The target is the chemotaxis protein CheC from Vibrio europaeus.

Target sequence: MKLNEIQVDYIQEMFNIGLGDAASELSELVQHEVHISVPKFTLLTRDALIETLNLDPDSEVMTVSVELVGELGGNGMLIFPTGNSLSLVQTIVGDTVSDDGLTELEAEVLTEVGGIILNQIISTIASLLKVSVKTQLPVSNHTSIHSALYQNSESQMVIFVGMSFWVEELSVHGDILFLQSDNMVEVFVQEVDKILEELGI

Starting binder sequence: MTIEELARLYARRMGEKDPGFREVFDALLEAVRAGRTSSARGAIFHAVMLLHKHEDKFSPDEIDEIKEAFKELLREVNQ

All structures and binding outcomes here are predictions from computer models of the complex, not measurements.

Should I expect the binder change M49P to boost binding? No, expect a steep decline. M49, on the binder's third helix, rests against the target's Y10, E13, M14, I17 and L128, and with proline there the model finds no reliable placement for the binder. Proline lacks methionine's reach and cannot donate a backbone hydrogen bond, so it probably both empties this mostly hydrophobic patch and distorts the helix. The starting design remains the current lead.

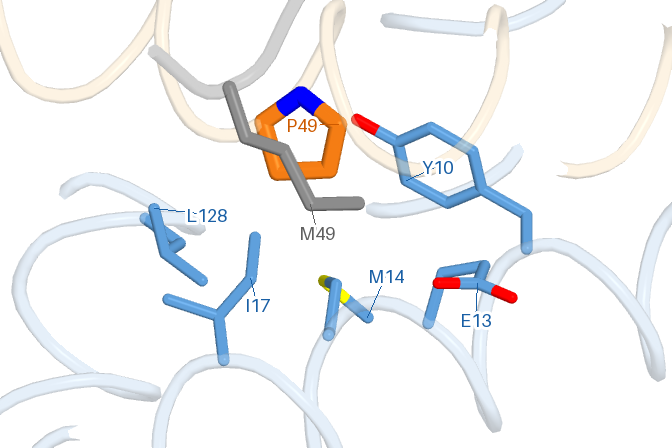
M49P near the target's Y10, E13, M14, I17 and L128, with the old side chain in gray, the new in orange and target residues in blue, as in every close-up. The close-ups each come from a single predicted structure, whose polar contacts are dashed; the text goes by what most predictions agree on, which may be fewer bonds.

Do R41D and H52N together leave binding intact? No, they are predicted to impair it severely, and the binder's position becomes uncertain. Both sit on helix 3. R41 forms salt bridges with the target's E5 and D9, while H52 hydrogen-bonds to the target's S127 backbone and lies against L128 and K130. An aspartate facing two acids plausibly repels them, though this step cannot separate the two changes. Neither is kept.

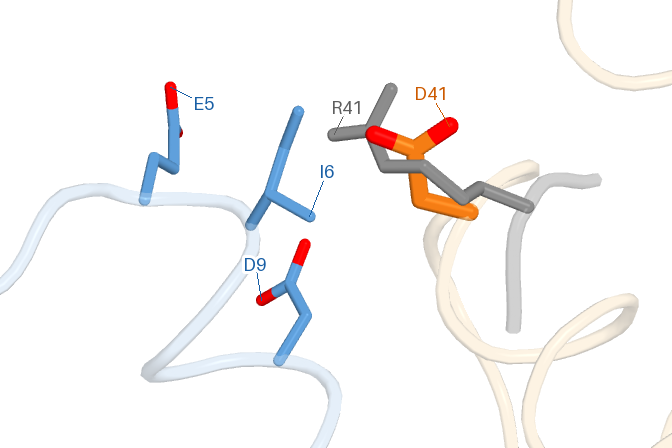
R41D with the target's E5, I6 and D9.

Which way does R41V shift affinity for the target? Neither way; it is likely about unchanged. Valine gives up the salt bridges and makes no lasting contact. The binder shifts, its S38 losing a hydrogen bond to the target's D9 and its F45 leaving I6 and L196. Meanwhile, its H52 gains contacts with the target's L129 and I195 and a backbone hydrogen bond to K130. These gains may offset the losses, but the current lead stays.

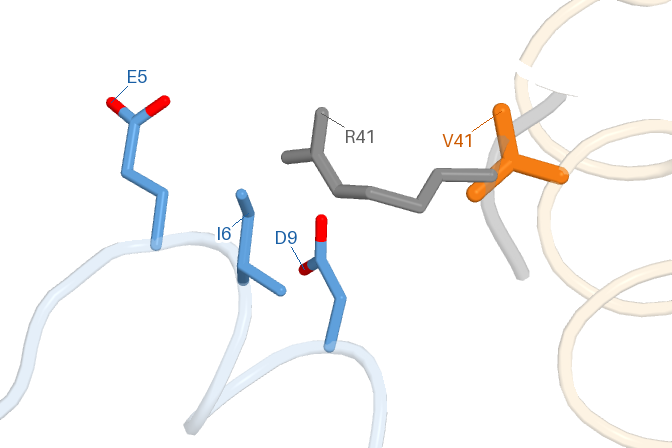
R41V beside the target's E5, I6 and D9.

R41N: keep or toss, binding-wise? Toss; predicted binding worsens. Asparagine trades arginine's salt bridges for a hydrogen bond to the target's D9. The binder shifts again, and its F45 loses the target's E13, L199 and I201. Since valine is tolerated without salt bridges, the likelier cause is this loosening around F45, with no new contacts elsewhere to compensate.

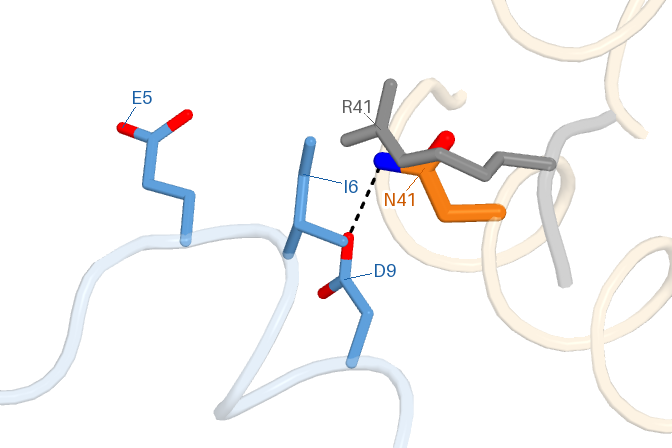
R41N and the target's E5, I6 and D9.

Should I expect H46M to strengthen binding? No, expect a large drop, with no trustworthy model of the bound state. H46, on helix 3, hydrogen-bonds to the target's E13 and touches I17. Methionine could offer I17 a greasy surface but has no donor for the carboxylate, which suggests that the polar bond matters. Histidine stays.

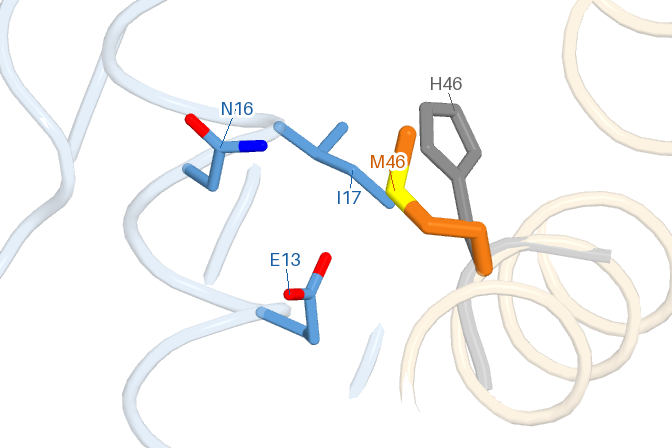
H46M among the target's E13, N16 and I17.

Does the pair M49W and K71V preserve binding? No, modelled binding suffers badly. Tryptophan retains only I17 and L128 from methionine's target patch, and the binder's H52 loses its hold on S127, L128 and K130. On helix 4, valine touches the target's L199 just as lysine does. The rigid indole may fit poorly where a flexible chain settles in, although K71V could contribute. Both are discarded.

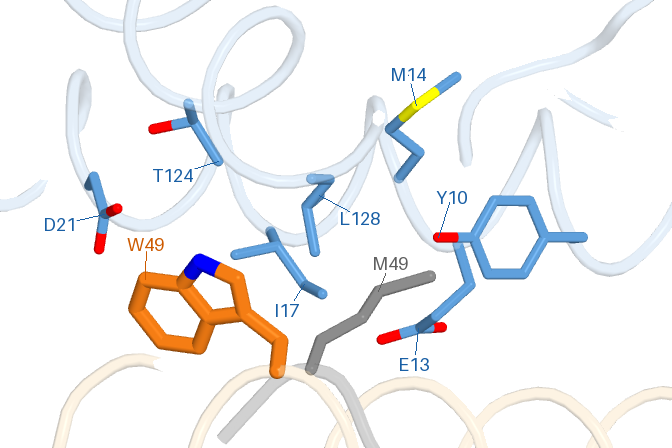
M49W with the target's Y10, E13, M14, I17, D21, T124 and L128.

In which direction do F45L and V48N move affinity? Downward; it likely falls a long way, and the binder has no dependable docking position. On helix 3, F45 spans the target's I6, D9, Y10, E13, L196, L199 and I201, with V48 also against L199. Shrinking one side chain and making the other polar probably weakens this hydrophobic cluster, though their shares are unknown. The current lead stands.

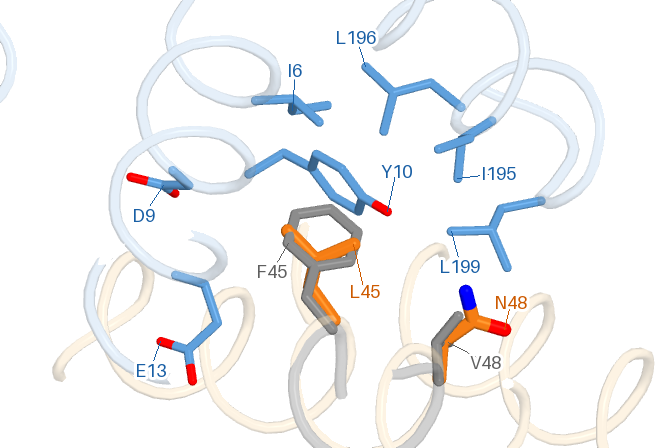
F45L and V48N facing the target's I6, D9, Y10, E13, I195, L196 and L199.

D18E with G42S: keep or toss? Keep; computed binding improves, and both enter the current lead. Binder position 18 lies in a loop and has no stable target contact either way. On helix 3, G42 grazes the target's E13, and serine grazes both D9 and E13. Serine may steady the helix better than glycine, but such faint contacts do not explain the gain or show which change earns it.

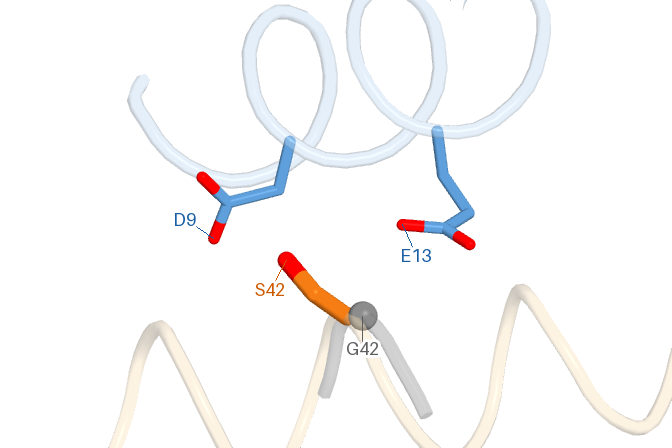
G42S near the target's D9 and E13.

Should I expect a boost from S38A and R41F? No, expect much weaker binding and an unresolved placement. These helix 3 changes remove both S38's hydrogen bond to the target's D9 and R41's salt bridges to E5 and D9. The R41V variant loses those bonds too without harm, so a bulky ring beside the acids, or the inability to settle into another pose, may be the trouble. Neither change carries forward.

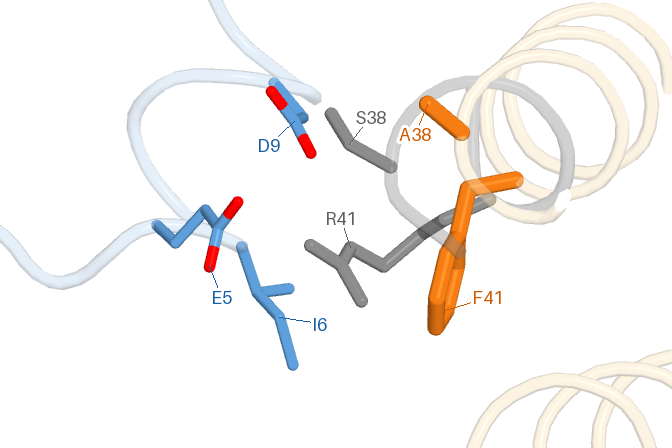
R41F and S38A with the target's E5, I6 and D9.

Does K53R leave binding intact? Yes, and it is predicted to improve it. Lysine and arginine at this helix 3 position both form a salt bridge with the target's D21. Arginine's longer reach and broad guanidinium group may engage the carboxylate better, though the partner is unchanged. R53 joins the current lead.

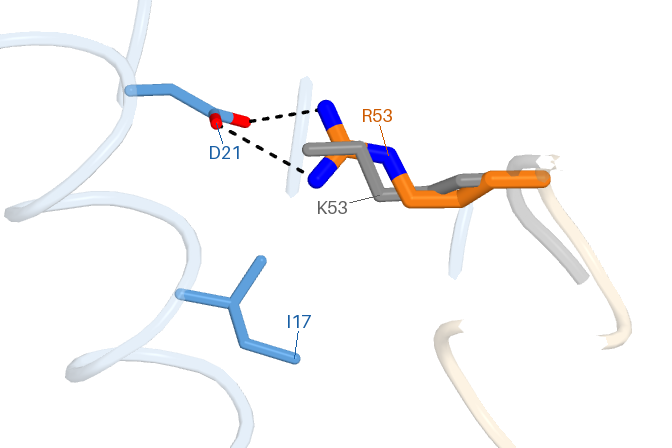
K53R beside the target's I17 and D21.

Which way does changing the binder's own methionine, M14E, push affinity? Downward; it likely drops sharply. Neither residue at this helix 1 position keeps in touch with the target, so interface contacts offer no explanation. A charge replacing a hydrophobic side chain might disturb the binder's fold. Methionine is retained.

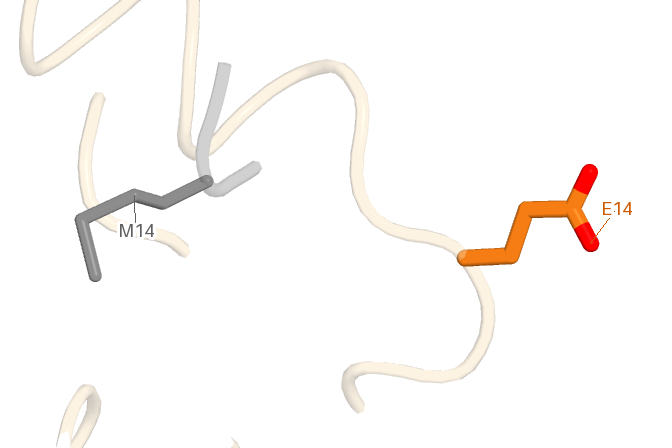
M14E, with the old binder laid onto the new pose and no target residue close enough to draw.

F25Y: keep or toss, as far as binding goes? Toss; predicted binding is far worse. This helix 2 position has no sustained target contact before or after, so the cause is again unclear. Tyrosine adds only a hydroxyl, but that could be costly if the ring sits tightly inside the binder.

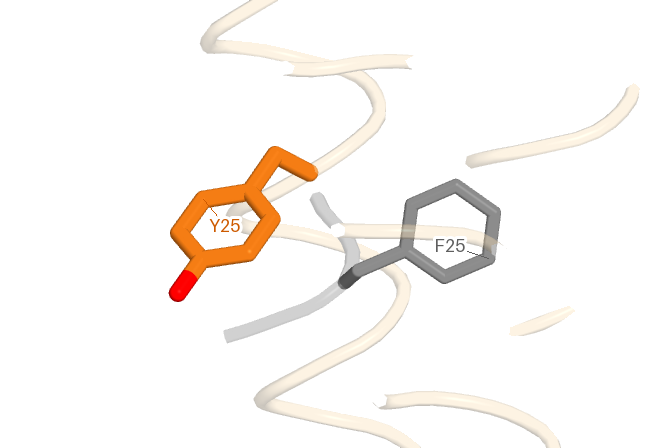
F25Y, with the old binder overlaid on the new pose and no target residue near enough to show.

Should I expect F45M and R53Q to help binding? No, expect a major decline. Methionine keeps the target's I6, D9, Y10 and E13 but lets go of L196, L199 and I201. Glutamine exchanges the D21 salt bridge for a hydrogen bond to the target's S127 and contact with L128. The binder shifts, gaining contacts through its V48 and H52 but losing the hydrogen bonds from S38 and H46. Either change could be responsible, and both are dropped.

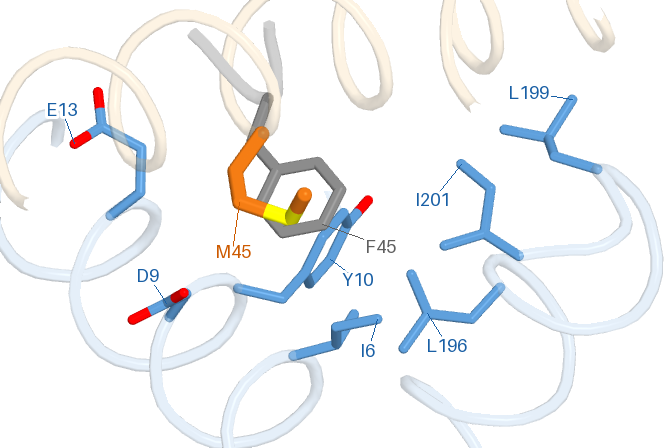
F45M with the target's I6, D9, Y10, E13, L196, L199 and I201.

Does binding survive S42L and M49I? No, it is predicted to weaken greatly. Isoleucine touches the same target residues as methionine, and the binder's R53 even gains contact with I17. Leucine, however, presses against the target's D9, which loses its hydrogen bond from the binder's S38. Crowding that acid may hurt, as may isoleucine's branched shape in a helix. The current lead is unchanged.

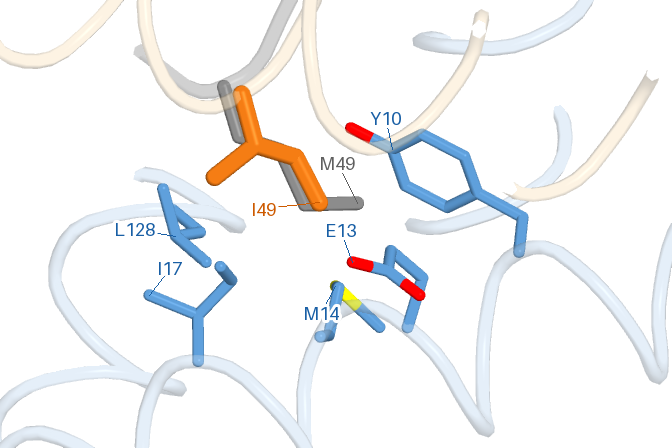
M49I against the target's Y10, E13, M14, I17 and L128.

Where do G20K and H52E send affinity? Upward; it likely rises, and both enter the current lead. Binder position 20, on helix 2, has no lasting target contact with either residue. Glutamate at 52 gives up histidine's hydrogen bonds to the target's S127 and only brushes L128 and K130, so the contacts do not account for the gain. Lysine may stabilize its helix, or glutamate may feel K130's positive charge from a distance, but neither is tested alone.

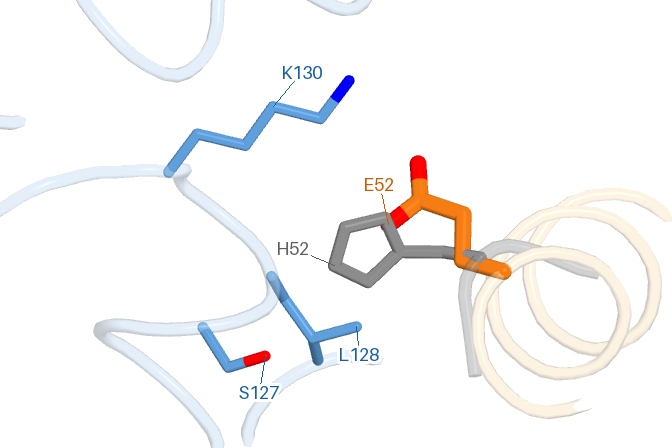
H52E near the target's S127, L128 and K130.

F45E plus L74E: keep or toss? Toss; modelled binding worsens drastically, with no convincing bound arrangement. F45 and, from helix 4, L74 both cover the target's L199 and I201. Two glutamates would bring charge onto that hydrophobic surface, and E45 would also neighbor the target's acidic D9 and E13. Both effects probably hurt.

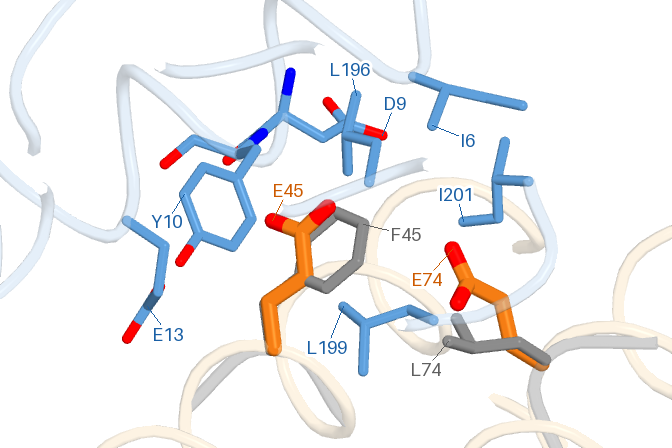
F45E and L74E laid onto the earlier design's pose, with the target's I6, D9, Y10, E13, L196, L199 and I201.

Which design comes out best overall? The one carrying D18E, G20K, G42S, H52E and K53R. It is predicted to bind far better than the start, and its interface is modelled with confidence.

Final binder sequence: MTIEELARLYARRMGEKEPKFREVFDALLEAVRAGRTSSARSAIFHAVMLLERHEDKFSPDEIDEIKEAFKELLREVNQ

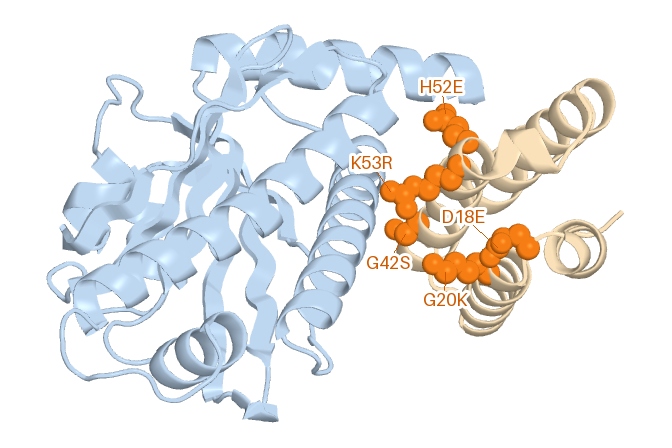
The whole final complex, with the target pale blue, the binder pale orange and side chains that differ from the start as orange spheres.

So what does this target want from a binder? The predictions favor a helix with a hydrophobic center and polar partners for the surrounding acids. The binder's F45 spans the target's I6, Y10, L196, L199 and I201, backed by V48, L74 and K71 around L199. A flexible methionine at binder position 49 suits the target's Y10, M14, I17 and L128. Every variant altering F45 or M49 fares much worse, though most carry a second change.

Around that center, the predictions favor histidine at binder position 46 for the target's E13 and arginine at 53 for D21. The binder's S38 and R41 serve the target's D9, with R41 also reaching E5, although valine at 41 does about as well in a shifted pose. A small residue at 42 appears suitable, and histidine at 52 is dispensable, at least alongside G20K.

The models argue against proline in the binding helix, acids facing the target's acids, charge on its hydrophobic patch, and bulky replacements at 41, 42 or 49. They also favor leaving the binder's M14 and F25 alone, since even residues away from the target can matter greatly.